Q: The target is the bacterial UPF0250 protein Alvin_2866: MSDQTETLMTFPCRFAVKAMGPAGRGLEAVVVEIVSRHAEGVDETAISVRESRGGKWIAVTLTFEAHSKPQLDAIYQELSAHELVAWAL

The starting design is a 74-residue minibinder: SEEDYTEITIEDIEEAIENVENYVKDPGMRKYVAELIMKVTQQLRRRKERLGATEEERRIIDEFERRVDEILSE

A model of the two together, with the target as the first chain:
Amino acid sequence: MSDQTETLMTFPCRFAVKAMGPAGRGLEAVVVEIVSRHAEGVDETAISVRESRGGKWIAVTLTFEAHSKPQLDAIYQELSAHELVAWAL
Amino acid sequence: SEEDYTEITIEDIEEAIENVENYVKDPGMRKYVAELIMKVTQQLRRRKERLGATEEERRIIDEFERRVDEILSE
């Protein structure tokens, strides 16, 4: 199934990753840095940030052009492993 | 409270499922995103079970898994 899934995916495509973590700890920069290690031409202005009502937590969304399944897998592996990321979708 | 976004919520997962159901058209991308959603849904289930999941919470999570499995079976 995994090989069939990869062959069915159409690249390049616009893809949005979303990561949640603490506010004020630089999560925005972490997301940009991780995605930029695997994708070229990342537009930092394509980032959006939503804060919790109390301001302790943020959800960071970054849209970029994805070119392969291994690229996406690497991005999610690094996001999921990062101590500031509670979850990523 | 609503300010606690430290862990994924039921509302976060429901929004993600609705997004893939309604707006992700590419069959391969639908499956890729569904796999990501299944992983975080299982993370939520494990946390809720550890903390004493209510019957309602279990039912909601079961329905999320059913919806995600439907996409994975396409």

How does it sit on the target?

A: It uses two helices. On the first, Tyr5 and Thr6 rest against target Trp57, while Ile8 and Asp12 meet target Trp87. On the second, Met29, Tyr32, Val33, Leu36 and Val40 cover a largely hydrophobic patch including target Met9, Phe15, Leu72, Tyr76 and Leu89. All structures and binding outcomes here are computed, with no experimental confirmation.

Q: Binder Met29 nestles among target Met9, Phe11, Phe15 and Leu72. Would you expect leucine in place of Met29 to help engagement?

A: No, it is predicted to hinder it, so methionine stays. Leucine reaches target Cys13 but loses Phe11 and Leu72. A longer, flexible side chain probably fits this patch better.

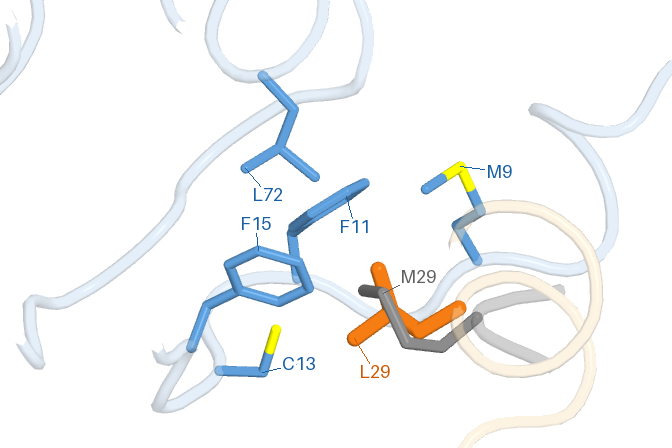
Leucine in place of Met29, with the old side chain gray, the new one orange, and target Met9, Phe11, Cys13, Phe15 and Leu72 blue. Throughout, dashed lines are the polar contacts of just the one model drawn; the text goes by what most predictions agree on, which may be fewer bonds.

Q: Binder Ile8 touches target Trp87, and binder Val33 touches target Phe15. With leucine in place of Ile8 and phenylalanine in place of Val33, is binding more or less avid?

A: Far less avid, the prediction suggests. No reliable pose emerges, so contacts cannot explain the loss, and neither edit can be singled out.

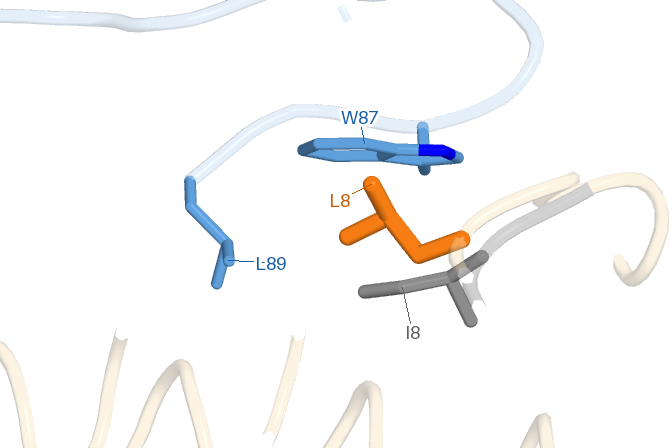
Leucine in place of Ile8, overlaid on the earlier pose beside target Trp87 and Leu89.

Q: Binder Tyr5 and Thr6 both lean on target Trp57. Should glycine in place of Tyr5 and leucine in place of Thr6 go forward?

A: No, together they are expected to undermine binding. Leucine still meets target Trp57, but glycine hardly reaches it. Lost packing or glycine's poor helix propensity may be responsible, though the edits are not separated.

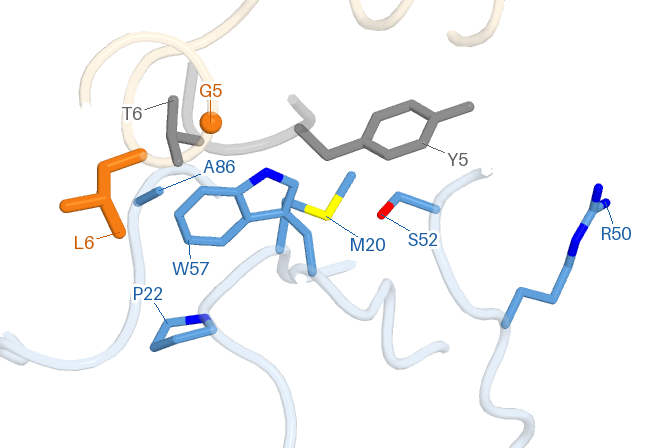
Glycine in place of Tyr5 and leucine in place of Thr6, near target Met20, Trp57 and Ala86.

Q: Binder Val33 sits against target Phe15. What is the expected outcome of lysine in place of Val33?

A: Predicted binding is greatly improved, and this variant becomes the current lead. Lysine keeps that contact and hydrogen-bonds to the backbone of target Ala16 and Leu89. Its hydrocarbon stem probably supplies packing while its amine reaches polar atoms that valine cannot bond with. Elsewhere, binder Asp12 and Glu15 gain salt bridges to target Arg53 and Arg50, respectively.

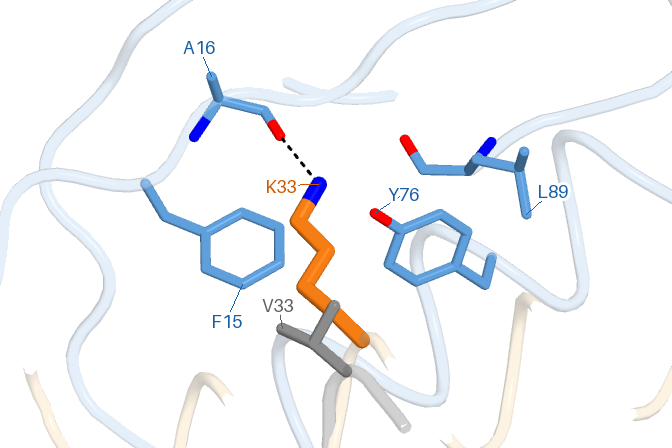
Lysine in place of Val33, with target Phe15, Ala16, Tyr76 and Leu89.

Q: Binder Lys33 now has that packing and those backbone bonds, and binder Leu36 touches target Tyr76 and Leu89. Would alanine in place of both Lys33 and Leu36 help engagement?

A: No, it is predicted to hinder it severely. Both alanines only graze the target around Leu89, and the pose shifts, rearranging the first helix's contacts. Methyl groups seem too short to span the gap.

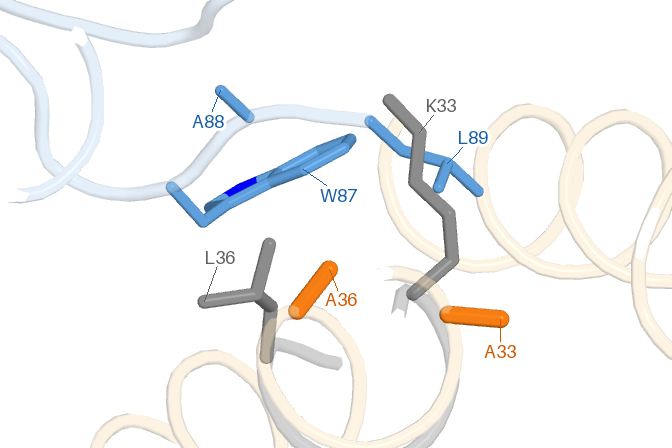
Alanine in place of Lys33 and Leu36, with the old binder overlaid on the new pose near target Trp87, Ala88 and Leu89.

Q: Binder Tyr32 lies among target Met9, Phe15, Lys69, Leu72 and Tyr76, hydrogen-bonding to Asp73 and the backbone there. Binder Ile8 meets target Trp87. With leucine in place of Ile8 and valine in place of Tyr32, is binding more or less avid?

A: Much less avid, by prediction, with no dependable pose. Losing such a well-connected ring is a plausible cause, but the other edit may contribute.

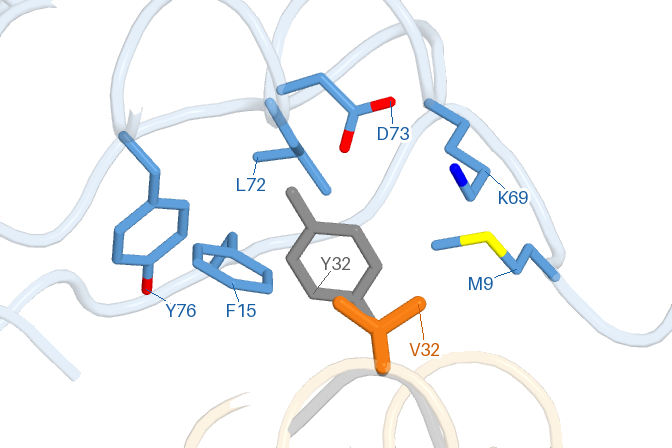
Valine in place of Tyr32, overlaid on the earlier pose among target Phe15, Leu72, Asp73 and Tyr76.

Q: On the first helix, binder Glu15 forms salt bridges with target Lys18 and Arg50. Should phenylalanine in place of Glu15 go forward?

A: No, it is expected to undermine binding badly. The variant cannot be placed with confidence. Presumably an uncharged ring is a poor substitute for a carboxylate beside these two positive side chains.

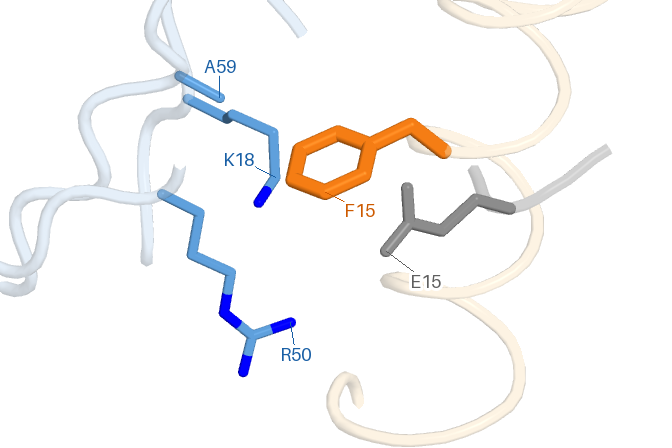
Phenylalanine in place of Glu15, with target Lys18, Arg50 and Ala59.

Q: Binder Tyr32 fills its pocket and bonds to target Asp73 and the backbone of Leu72 and Asp73. How should phenylalanine in place of Tyr32 compare with the current lead?

A: Predicted binding is greatly impaired. The ring keeps its neighbours, but those hydrogen bonds vanish, as does the bridge from binder Asp12 to target Arg53. In this particular design, the hydroxyl may help hold the binder in position.

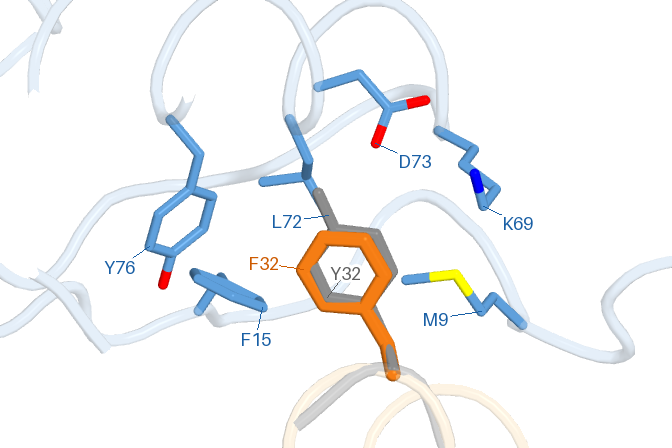
Phenylalanine in place of Tyr32, with target Phe15, Leu72, Asp73 and Tyr76.

Q: Binder Ile8 rests on target Trp87, and binder Val40 on target Leu89. Would you expect valine in place of Ile8 and leucine in place of Val40 to help?

A: No, the pair is predicted to hinder engagement greatly. Both contacts persist, and the leucine also reaches target Trp87, so the contacts do not explain the drop.

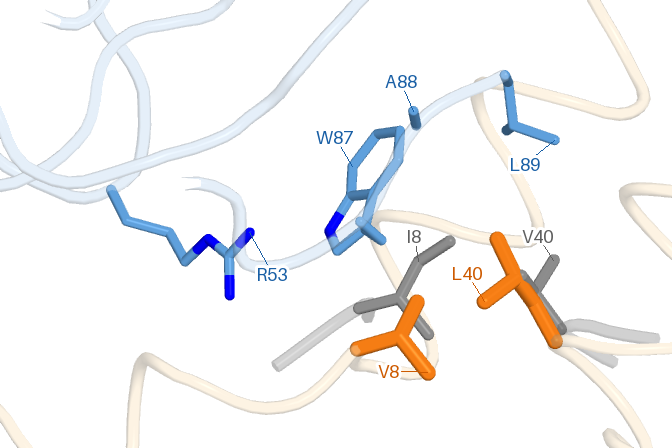
Valine in place of Ile8 and leucine in place of Val40, near target Arg53, Trp87 and Leu89.

Q: Binder Thr9 just brushes target Arg53, while binder Asp12 forms a salt bridge with it and touches target Trp87. With leucine in place of Thr9 and valine in place of Asp12, is binding more or less avid?

A: More avid, as modelled, and both edits enter the current lead. Both new side chains meet target Trp87, and valine also meets target Lys18. The pose shifts: binder Asp4 gains hydrogen bonds to the target loop from Ser52 to Gly54, while binder Ile8 leaves target Trp87. Hydrophobic cover for that tryptophan may outweigh the lost charge pairing, though neither edit earns the credit alone.

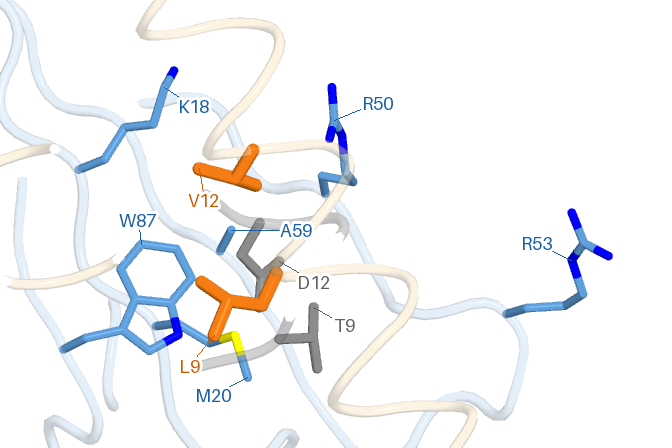
Leucine in place of Thr9 and valine in place of Asp12, near target Lys18, Arg53 and Trp87.

Q: Binder Tyr5 now touches target Met20 and Trp57, and binder Glu7 pairs with target Arg53. Should leucine in place of Tyr5 and aspartate in place of Glu7 go forward?

A: They are optional; predicted binding is unaffected, and the current lead stays. Leucine keeps only target Trp57, and aspartate has no stable partner. New packing of binder Leu9 and Val12 against target Met20 may offset the losses.

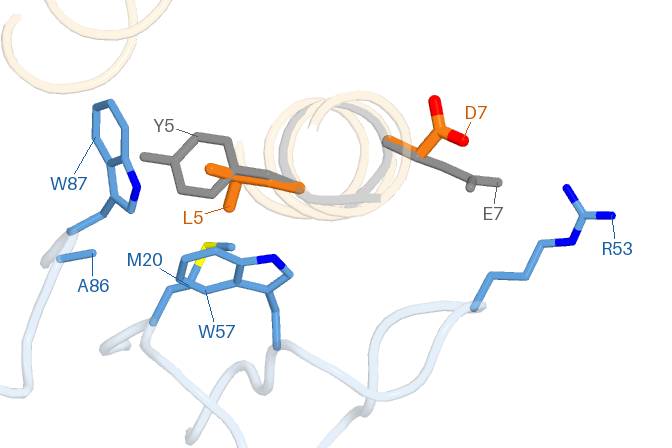
Leucine in place of Tyr5 and aspartate in place of Glu7, near target Met20, Arg53 and Trp57.

Q: Binder Tyr32 still occupies its pocket and bonds to target Asp73. What is the expected outcome of proline in place of Tyr32?

A: Predicted binding is severely impaired relative to the current lead. Proline makes no lasting contact, and binder Met29 loses target Phe11. Besides emptying the pocket, proline probably distorts the second helix.

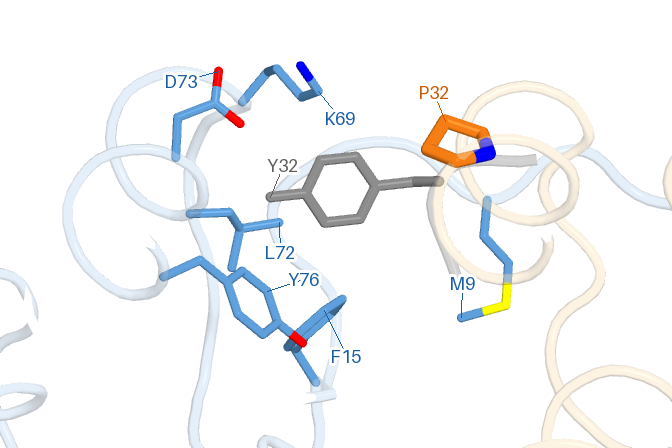
Proline in place of Tyr32, with target Met9, Phe15, Asp73 and Tyr76.

Q: Binder Ile8 now lies against target Met20, Arg50 and Ser52, and binder Val12 against target Lys18 and Trp87. Would serine in place of Ile8 and histidine in place of Val12 help engagement?

A: Yes, they are predicted to help, and this variant becomes the current lead. Serine makes only glancing contact. Histidine hydrogen-bonds to target Lys18 and Arg50 and fits against Lys18, Ala59 and Trp87, while binder Glu15 regains a bridge to target Lys18. A polar ring plausibly suits this mixed charged and aromatic surface, although serine's share is unknown.

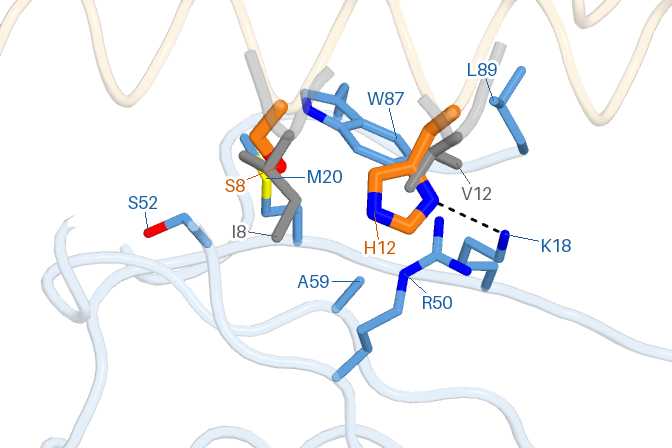
Serine in place of Ile8 and histidine in place of Val12, near target Lys18, Met20, Arg50 and Trp87.

Q: The binder's terminal Glu74 only grazes target Met1. With leucine in place of Glu74, is binding more or less avid?

A: Apparently neither; predicted binding is unchanged, and the edit is not kept. Leucine finds no regular partner, probably because this tail lies outside the main interface.

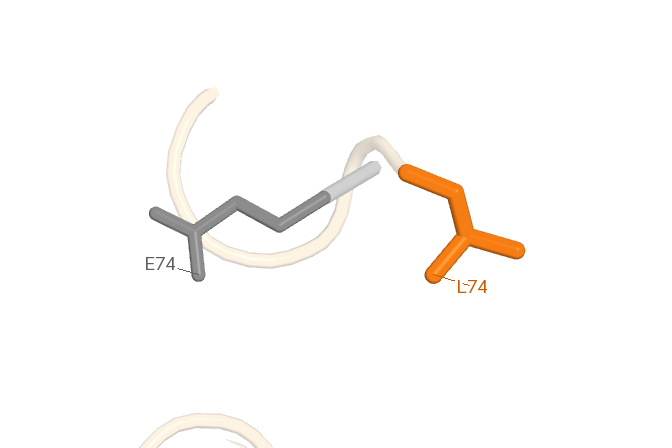
Leucine in place of Glu74, with no target residue near enough to draw.

Q: Binder Glu7 pairs with target Arg53, and binder Tyr32 holds its pocket beside target Asp73. Should serine in place of Glu7 and aspartate in place of Tyr32 go forward?

A: No, they are expected to undermine binding. Serine loses touch with the target, and aspartate retains only target Lys69, forming a salt bridge. That pairing probably cannot replace the ring's broad packing, though both edits may matter.

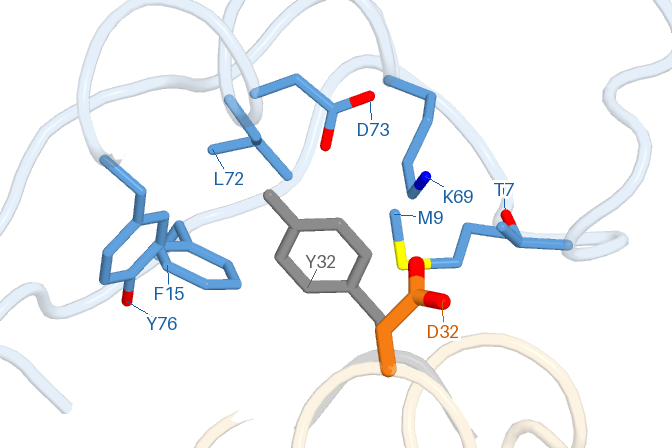
Aspartate in place of Tyr32, with target Phe15, Lys69, Asp73 and Tyr76.

Q: Binder Glu15 bridges target Lys18 and Arg50, while Ser73, on the binder's third helix, has no consistent contact. How should aspartate in place of Glu15 and isoleucine in place of Ser73 compare?

A: Predicted binding is comparable, so the current lead stands. Aspartate keeps the bridge to target Arg50, and isoleucine stays unengaged. A shorter acid appears sufficient here.

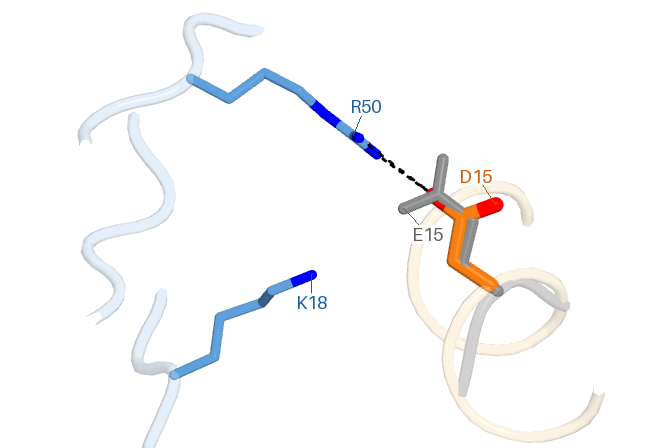
Aspartate in place of Glu15, with target Lys18 and Arg50.

Q: Given binder Glu74's faint contact with target Met1, would you expect lysine in place of Glu74 to help?

A: No, modelled engagement is unaffected, and glutamate stays. Lysine makes no persistent contact, suggesting that charge matters little at this end.

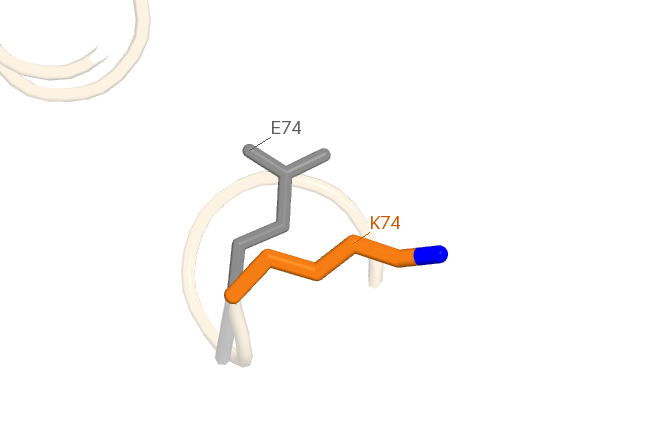
Lysine in place of Glu74, with no target residue within drawing range.

Q: Binder Glu35 has no stable target partner, and binder Leu36 touches target Tyr76. With glutamine in place of Glu35 and phenylalanine in place of Leu36, is binding more or less avid?

A: Neither, by prediction, so the edits are left out. Glutamine remains free, and phenylalanine meets the same tyrosine. The site seems to accept a larger hydrophobic group without rewarding it.

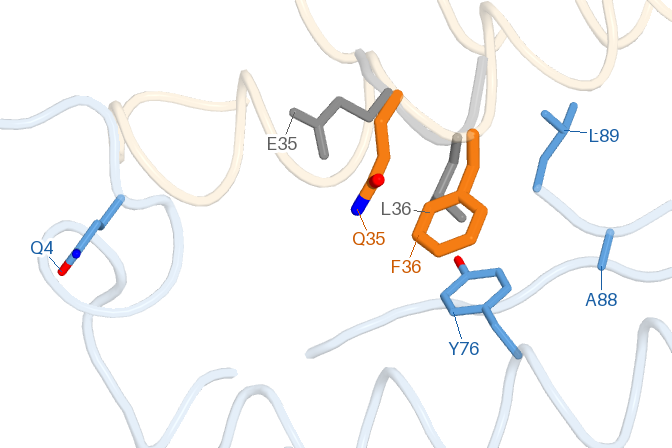
Glutamine in place of Glu35 and phenylalanine in place of Leu36, near target Tyr76, Ala88 and Leu89.

Q: Binder Tyr32 sits in its pocket, bonded to target Asp73, and binder Leu36 meets target Tyr76. Should phenylalanine in place of Tyr32 and isoleucine in place of Leu36 go forward?

A: They are optional; computed binding is about the same, and the current lead stays. Phenylalanine keeps the packing without the hydrogen bonds, while isoleucine touches target Tyr76 and Leu89. Removing the hydroxyl is very costly in the earlier design, so isoleucine or the remodelled first helix may compensate here.

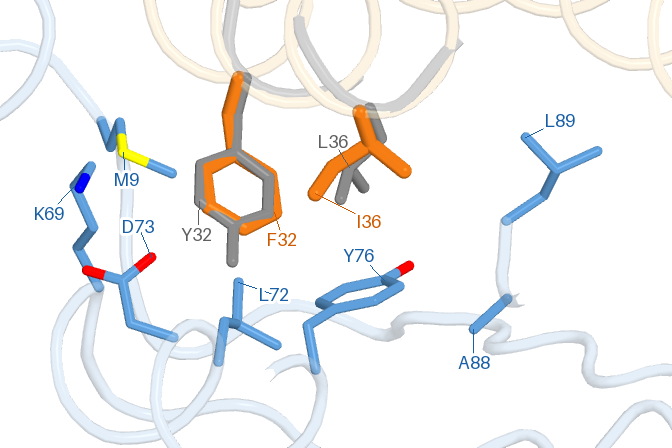
Phenylalanine in place of Tyr32 and isoleucine in place of Leu36, near target Asp73, Tyr76 and Leu89.

Q: Which design comes out best overall?

A: The one with serine in place of Ile8, leucine in place of Thr9, histidine in place of Asp12 and lysine in place of Val33. It is predicted to bind far better than the start, with a confidently modelled interface.

Its sequence is: SEEDYTESLIEHIEEAIENVENYVKDPGMRKYKAELIMKVTQQLRRRKERLGATEEERRIIDEFERRVDEILSE

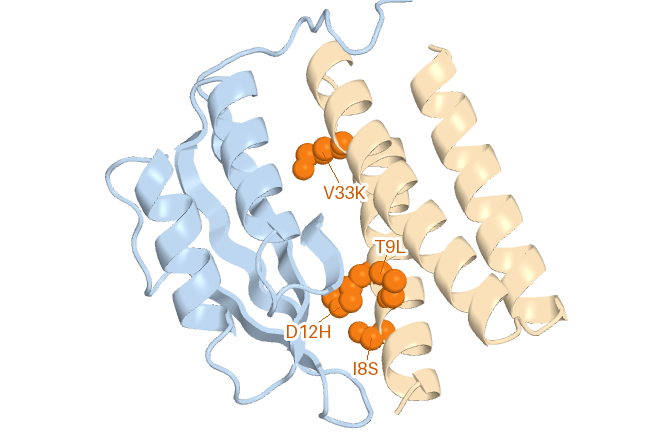
The whole final complex, with the target pale blue, the binder pale orange and side chains that differ from the start as orange spheres.

Q: What does this target want from a binder?

A: On the binder's second helix, the predictions favor methionine at 29 and an aromatic ring at 32 against the patch around target Phe15. Tyrosine is the safer ring, since it also bonds to target Asp73. Lysine at binder position 33 gives the only gain traced to a single edit, although its backbone hydrogen bonds are not evident in the final model. Binder position 36 accepts several sizeable hydrophobic side chains, and binder Val40 meets target Trp87 and Leu89.

On the first helix, they favor leucine at 9 against target Trp87, with histidine at 12 and an acid at 15 facing target Lys18 and Arg50. The evidence for 9 and 12 comes from paired edits. Binder Asp4 bonds to the target loop around Arg53, and a bulky residue at binder position 5 covers target Trp57.

The predictions argue against proline or small side chains at binder position 32, alanines at 33 and 36 together, leucine at 29 and phenylalanine at 15. Edits at the binder's C-terminus appear to offer little.